The target is a sugar transferase.

Target sequence: MDPQYYEFKSLCKDNSNKMIVFNKDYLDLKKQFIQAMMNNSNIRIKNNGIKYFYNEKLNETFTYYDIKDTIKSEKRNGNIITIVYDKKYKKMPKPFATYIRYKYENDGVFLRGDEGSGLYFTYEEVFTCSYFDNFK

Starting binder sequence: NNMSREEMIEEVLYMMDEVEEMMQEVNNEIDESPDDSEKGKELIKIFDILLQILVILFKILQKLQ

Backbone model:
């Protein structure tokens, strides 16, 4: 039993305390897009098949991937990897938020198959905090 | 089935994360494709399918919570 595994799980649960918000109007756009899809409302389709929605507050239209997360930094401490992400709107130079995700890397015994290598054992397991766990 | 509600939620969240990762990879390939290429058009269709899957998973998640 690795004590860092429990530390990792604790960090995942406390994820909301790790977000710094510069412009909250952009935070929920992906969630709003998914909700618009579920409700079959406010979704339009471009001629090329790309779906978009109009946000009245921002007076702008968005596709799902107009909001992108990019890696700002990555740091390892033992088995825990801390990754800082910027949340950006595609057309703006500055991020509207920054947040932290954690990965836990534990070496374990795994049986793997690969076209070039055949069957072999490897020592690797990676866990990542869920991005969607913050959707309440 | 012996999965608890919490275990089912974790499984759905895992699937949503994997779908989102695939969507990001497809979107990167769309961005790298020439405008109006046949490959780009096919990738947009794949992206839409993945998005529809993500919406279904989100519906399931809401029912579990």
């Amino acid at each position: 039993m690795d004590p860092q595994y429990y530390e990792f799980k604790s960090l995942c649960k406390d994820n909301s305390n790790k977000m710094i918000v510069f412009n909250k109007d952009y935070l929920d756009l992906k969630k709003q897009f998914i909700q618009a899809m579920m409700n079959n409302s406010n979704i339009r389709i471009k001629n090329n098949g790309i779906k978009y929605f109009y946000n009245e507050k921002l007076n702008e239209t968005f596709t799902y991937y107009d909001i992108k997360d990019t890696i700002k930094s990555e740091k390892r401490n033992g088995n825990i990897i801390t990754i800082v992400y910027d949340k950006k709107y595609k057309k703006m130079p500055k991020p509207f938020a920054t947040y932290i995700r954690y990965k836990y890397e534990n070496d374990g015994v795994f049986l793997r198959g690969d076209e070039g290598s055949g069957l072999y054992f490897t020592y690797e397991e990676v866990f990542t905090c869920s991005y969607f766990d913050n959707f309440k | 089935n012996n999965m608890s509600r919490e275990e089912m939620i974790e499984e759905v969240l895992y699937m949503m994360d994997e779908v989102e990762e695939m969507m990001q990879e497809v979107n990167n390939e769309i961005d790298e494709s020439p405008d109006d290429s046949e490959k780009g058009k096919e990738l947009i269709k794949i992206f839409d399918i993945l998005l529809q899957i993500l919406v279904i998973l989100f519906k399931i998640l809401q029912k579990l919570q």

All structures and effects described here were computed with a structural model, so they are plausible predictions that no experiment has checked.

## Step 1: E20I

E20, on the binder's first helix, formed a salt bridge with target K30, hydrogen-bonded to Y64 and lay against Y64 and F132, while its backbone bonded to Y65. Changing it to isoleucine reduced predicted binding. I20 touched only target Y131, probably a poor exchange for the carboxylate's polar interactions, and the mutation was dropped.

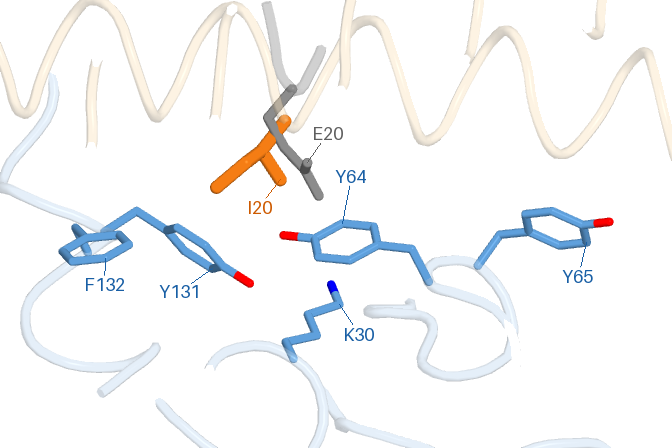
E20I, with the old side chain in gray, the new one in orange, and target K30, Y64, Y65, Y131 and F132 in blue. Each close-up shows one of several predicted models, with close polar atoms joined by dashes; some don't hold up in repeat predictions, and the text doesn't count them.

## Step 2: E20P

The same glutamate, the partner of target K30 and Y64, was next replaced with proline. Predicted binding fell below that of the starting design. P20 made no consistent contact with the target, and binder F58 lost touch with target K31. Besides removing the charge, proline may have disturbed the helix, since it has no backbone NH to donate.

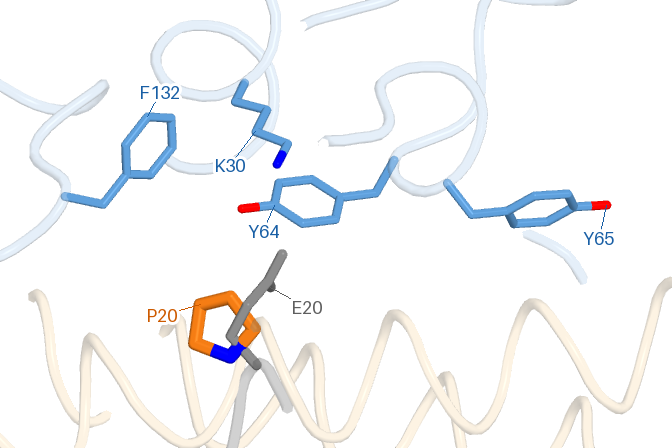
E20P, shown with target K30, Y64, Y65 and F132.

## Step 3: F58M

On the binder's second helix, F58 rested against target K31, I34, Q35, M38 and F135. Methionine in its place left predicted binding essentially unchanged. M58 kept only I34 and M38, which suggested that covering these hydrophobic side chains was the position's main job and did not require a ring. F58 was retained.

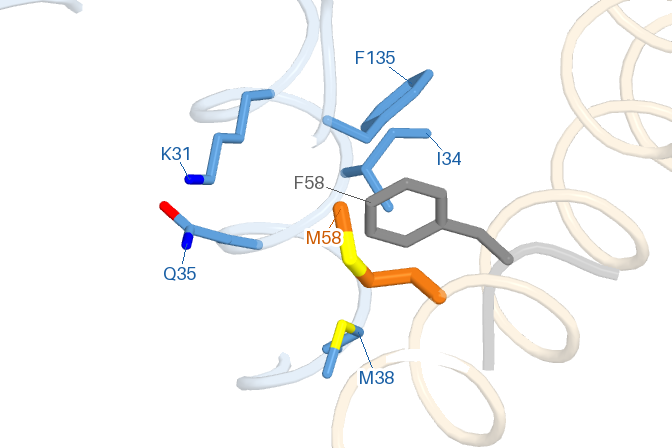
F58M beside target K31, I34, Q35, M38 and F135.

## Step 4: L51Y

Binder L51, in the middle of the second helix, sat among target F33, M37 and Y64. With tyrosine there, predicted binding was sharply reduced. Y51 reached the same residues, but binder E20 and L54 both lost their packing against target Y64. New contacts from binder Y14 to target S130 and binder Q24 to target D69 did not compensate. The larger, more polar ring probably crowded the site and upset the fit around Y64.

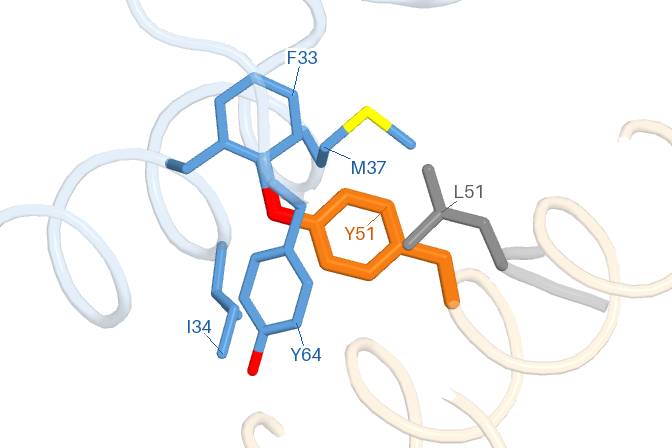
L51Y among target F33, I34, M37 and Y64.

## Step 5: L51A

That leucine, with its contacts to target F33, M37 and Y64, was then cut back to alanine. This reduced predicted binding relative to the starting design. A51 reached only M37, although binder Q24 gained hydrogen bonds to the target backbone at I67 and D69. Alanine seemed to underfill a hydrophobic site that tyrosine had overfilled, and leucine stayed.

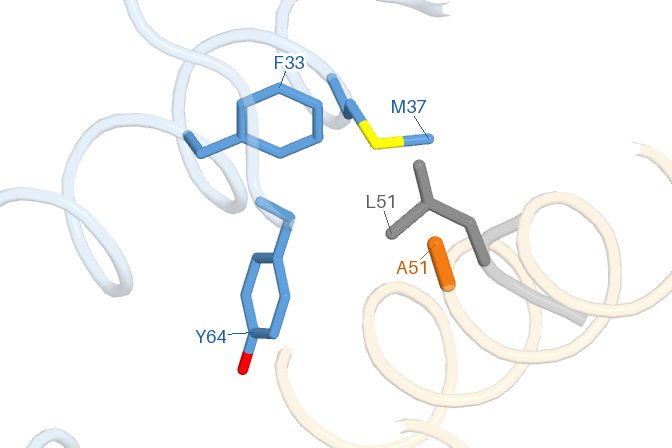
L51A with target F33, M37 and Y64.

## Step 6: E20R

Arginine reversed the charge at binder position 20, where glutamate had paired with target K30 and hydrogen-bonded to Y64. Predicted binding was reduced. R20 only grazed target F135, and binder F58 lost its contact with target K31. A positive side chain could not replace the acid as a partner for K30 and may have been repelled by it.

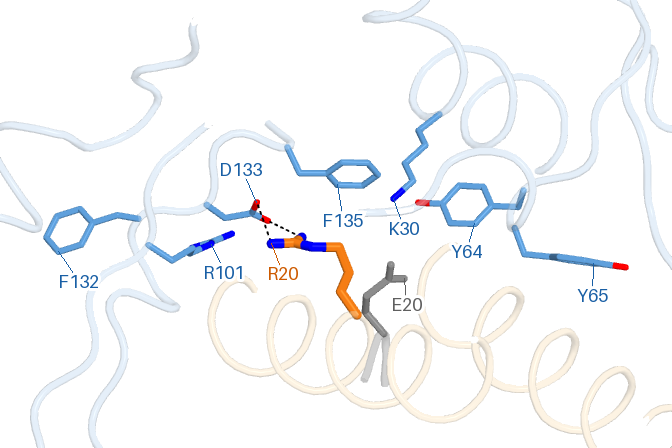
E20R, shown with target residues including K30, Y64, R101 and F135.

## Step 7: D48Y

D48, on the binder's second helix, formed a salt bridge with target K51. Replacing it with tyrosine made no appreciable difference to predicted binding. Y48 lay along target I50 and K51 and hydrogen-bonded to the K51 backbone. Elsewhere, binder I44 lost target I50, while binder L13 picked up target Y131. The gains and losses apparently balanced, and the mutation was not kept.

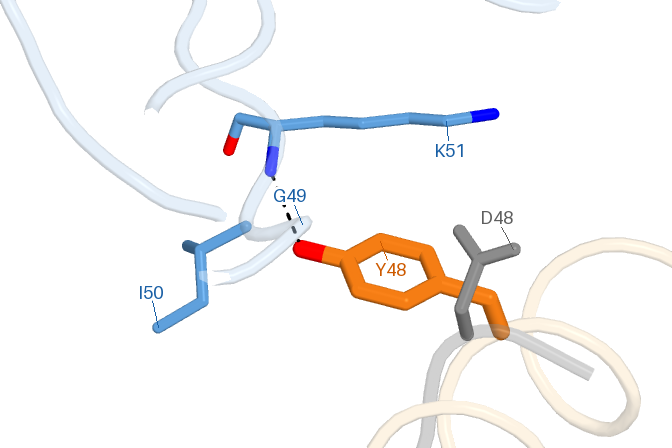
D48Y next to target G49, I50 and K51.

## Step 8: D31W

Near the end of the first helix, binder D31 paired with target K68. Predicted binding stayed about level when it became tryptophan. W31 leaned against target K90, and binder Q24 and N27 gained hydrogen bonds to the target backbone at D69 and I67, respectively. These may have offset the loss of the salt bridge and of binder E20's packing against target Y64. D31 remained.

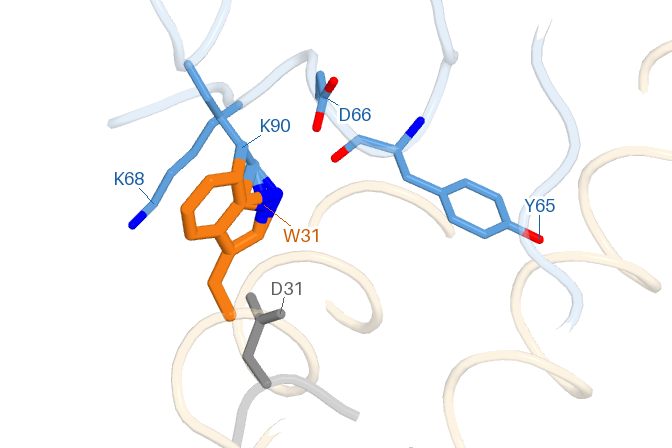
D31W with target Y65, D66, K68 and K90.

## Step 9: K59Q

Binder K59, late in the second helix, touched target M38 and was mutated to glutamine. Predicted binding was effectively unchanged. Q59 met the same methionine, so the contact probably depended on the side chain's aliphatic portion and had little use for its charge. Lysine was left in place.

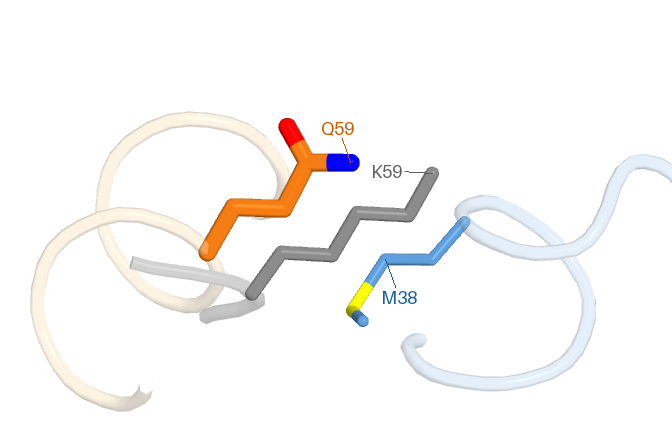
K59Q beside target M38.

## Step 10: D48T

Threonine was tried in place of binder D48, the salt-bridge partner of target K51. There was no real change in predicted binding. T48 merely brushed target G49, with nothing evident to replace the ion pair, which suggested that this salt bridge contributed little. The starting sequence was still the best design so far.

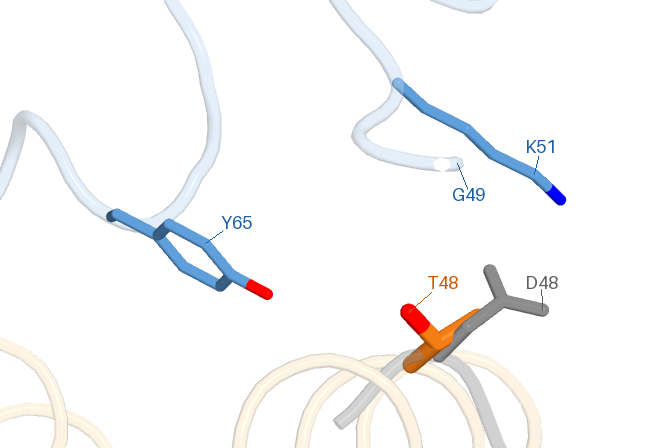
D48T with target G49, K51 and Y65.

## Step 11: Q24N

Binder Q24, on the first helix, lay against target Y65 and hydrogen-bonded to it through its own backbone. Shortening it by one methylene to asparagine improved predicted binding, and this became the best design so far.

N24 contacted target D69 and hydrogen-bonded to its backbone. A turn further along, binder N27 gained packing against target K68 and a hydrogen bond to K90, and binder N28 bonded to target K68. Glutamine had also reached the D69 backbone in steps 4, 5 and 8 without a net benefit, so the gain may have come from the shorter amide letting this whole stretch of helix settle against the target.

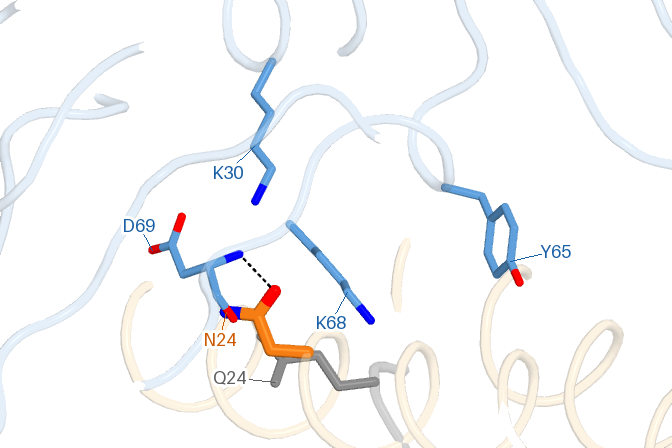
Q24N, shown with target K30, Y65, K68 and D69.

## Step 12: E20T

In the design carrying N24, binder E20 still bonded to target K30 and Y64, and now lay against F135 as well as Y64. Substituting threonine reduced predicted binding. T20 made only a glancing contact with target D69. Binder D17 gained a hydrogen bond to the backbone of target Y131, and binder F58 lost target Q35. A short, neutral hydroxyl side chain was apparently no substitute for the carboxylate.

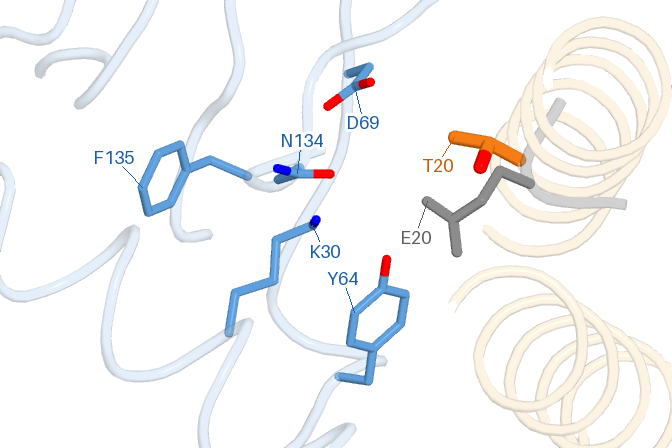
E20T with target K30, Y64, D69, N134 and F135.

## Step 13: F47W

Binder F47, on the second helix, sat against target Y64 and Y65. When it was enlarged to tryptophan, predicted binding declined. W47 touched target I50 and Y65 but no longer Y64. Although binder L51 gained target F33, binder N24 lost its hold on target D69, and binder N27 lost its bond to the backbone of target Y65. The bulkier ring probably shifted the binder enough to loosen the first helix's polar contacts, and F47 stayed.

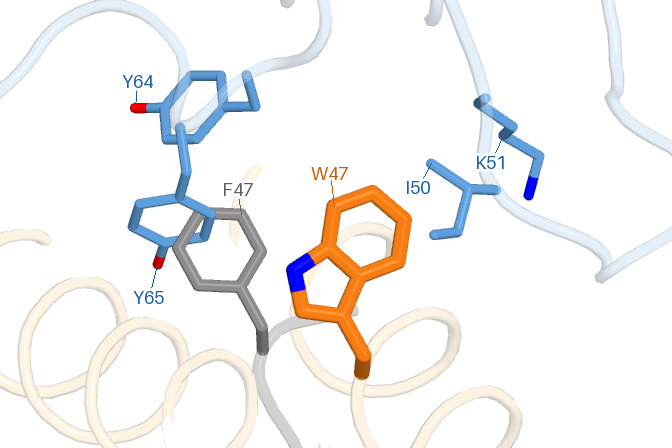
F47W among target I50, K51, Y64 and Y65.

## Step 14: D31Y

With N24 in place, binder D31 formed salt bridges with target K68 and K90 and a hydrogen bond to Y65. Mutating it to tyrosine reduced predicted binding. Y31 scarcely reached K68, and the contacts of binder E20, N27 and I30 with target F135, K90 and Y65, respectively, disappeared, despite some new packing elsewhere.

Tryptophan had been tolerated here in step 8, when the aspartate had only K68 as a partner. D31 had probably become more valuable since then, although the two rings were never compared in the same background.

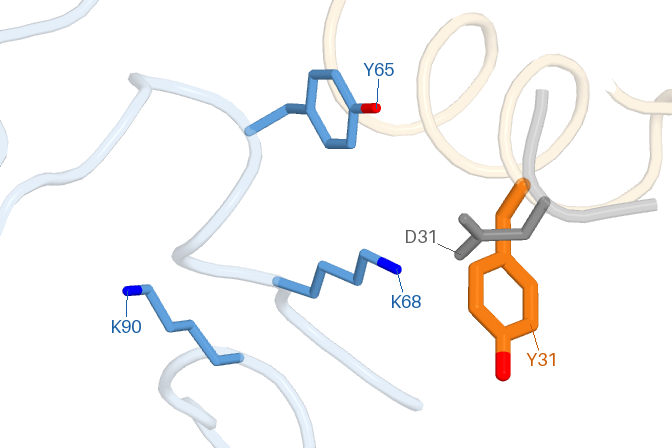
D31Y beside target Y65, K68 and K90.

## Step 15: E20D

Binder E20, in contact with target K30, Y64 and F135, was shortened to aspartate. Predicted binding was about equal to that of the best design so far. D20 preserved the K30 salt bridge and Y64 hydrogen bond, though it sat near the like charge of target D69. Among other shifts, binder E18 paired with target R101 and binder E21 bonded to target Y85. Set beside the earlier substitutions, this pointed to the carboxylate as the important feature. Glutamate was kept.

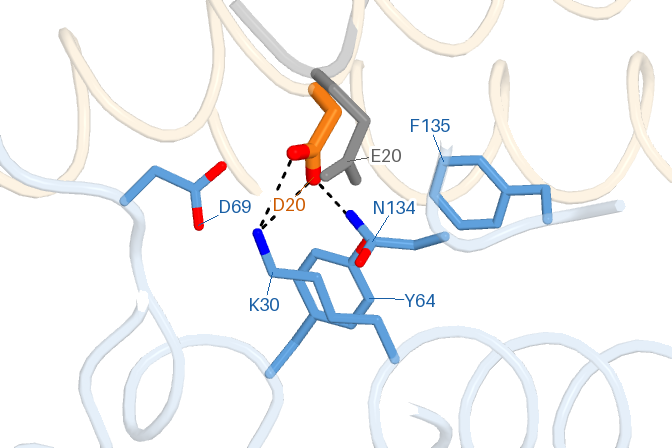
E20D with target K30, Y64, D69, N134 and F135.

## Step 16: I44W

Binder I44, early in the second helix, touched only target I50. Tryptophan at this position improved predicted binding and was carried forward with N24. W44 kept I50 and also reached target Y65, while binder D31 gained packing against Y65 and binder V55 against target I34. There seemed to be room here for an indole to span I50 and Y65, burying more surface without displacing the neighbouring contacts as it had at position 47.

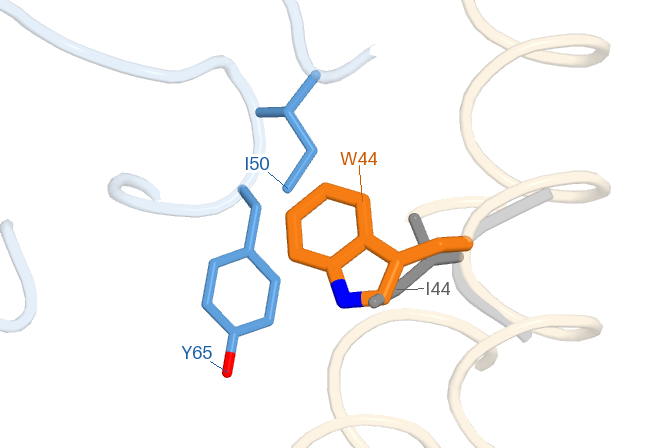
I44W next to target I50 and Y65.

## Step 17: E20D

Aspartate was tried again at binder position 20, now alongside both N24 and W44, where glutamate still engaged target K30, Y64 and F135. Predicted binding held roughly steady. D20 kept those partners and again lay close to the negative charge of target D69. Binder E21 and L51 gained target Y85 and F33, respectively, while binder D17 lost target Y131. Either acid appeared to serve, and E20 remained.

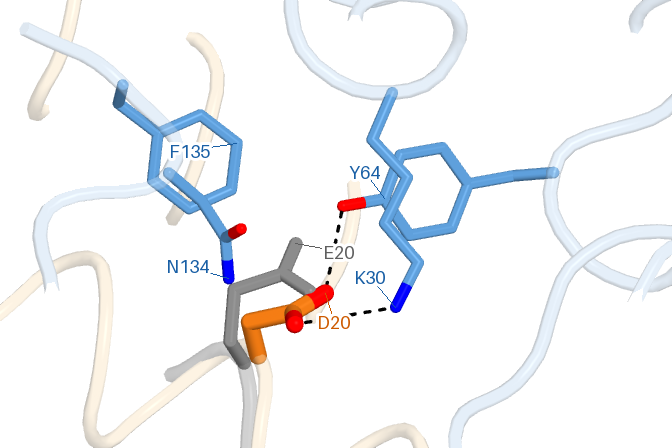
E20D, shown with target K30, Y64, N134 and F135.

## Step 18: F58Y

Mutation to tyrosine added a hydroxyl to binder F58, whose ring lay against target K31, I34, Q35, M38 and F135. Predicted binding was much the same as before. Y58 hydrogen-bonded to Q35 but lost K31, and binder Q62 lost target M38. Like methionine, tyrosine still covered I34 and M38, which probably explained the tolerance. The mutation was not adopted.

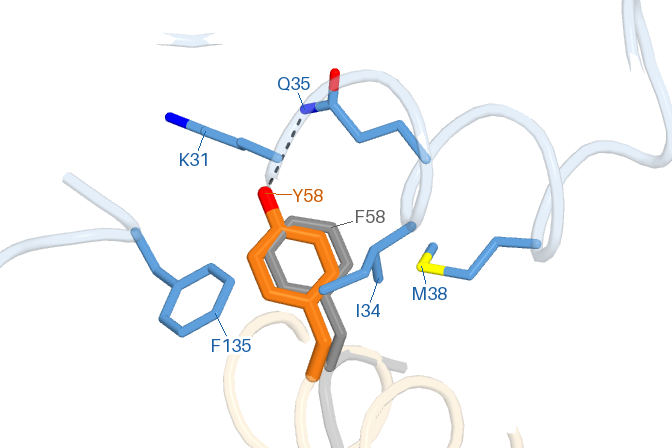
F58Y beside target K31, I34, Q35, M38 and F135.

## The final design

The best design overall carried Q24N and I44W. Its predicted binding was greatly improved over the start, and its interface was modelled with confidence.

Final binder sequence: NNMSREEMIEEVLYMMDEVEEMMNEVNNEIDESPDDSEKGKELWKIFDILLQILVILFKILQKLQ

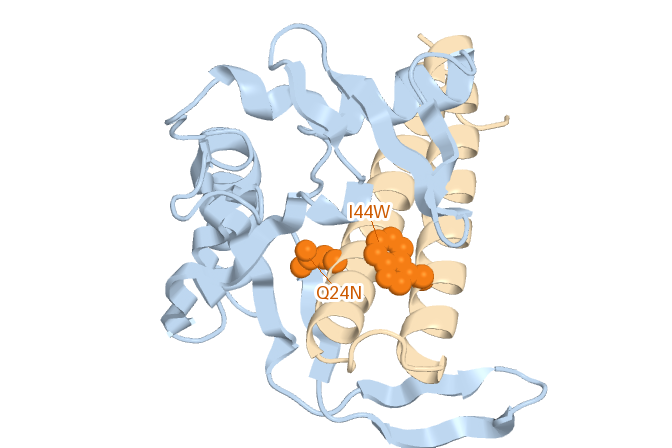
The final complex, with the target in pale blue, the binder in pale orange, and the changed side chains N24 and W44 as orange spheres.

## What this target wants from a binder

Along the binder's first helix, the predictions favored polar side chains matched to the target's lysines, tyrosines and backbone. Position 20 needed glutamate or aspartate to engage target K30 and Y64. Asparagine was preferred to glutamine at 24, where it bonded to the backbone of target D69 while binder N27 and N28 engaged the nearby lysines. In that setting, aspartate at 31 suited target K68 and K90.

Along the second helix, they favored hydrophobic side chains of the appropriate size: tryptophan at 44 across target I50 and Y65, phenylalanine at 47 against Y64 and Y65, and leucine at 51 against M37 and Y64. Binder L54 and V55 extended this surface but were never varied. Phenylalanine, methionine and tyrosine all served at 58 to cover target I34 and M38, and the binder's charges at 48 and 59 appeared dispensable.

The predictions argued against removing the acid at 20, replacing D31 with tyrosine once it paired with both lysines, enlarging F47 to tryptophan, and shrinking L51 to alanine or, above all, swapping it for tyrosine. Most of these mutations cost the binder some contact with target Y64, which made that residue's surroundings the part of the modelled interface most worth preserving.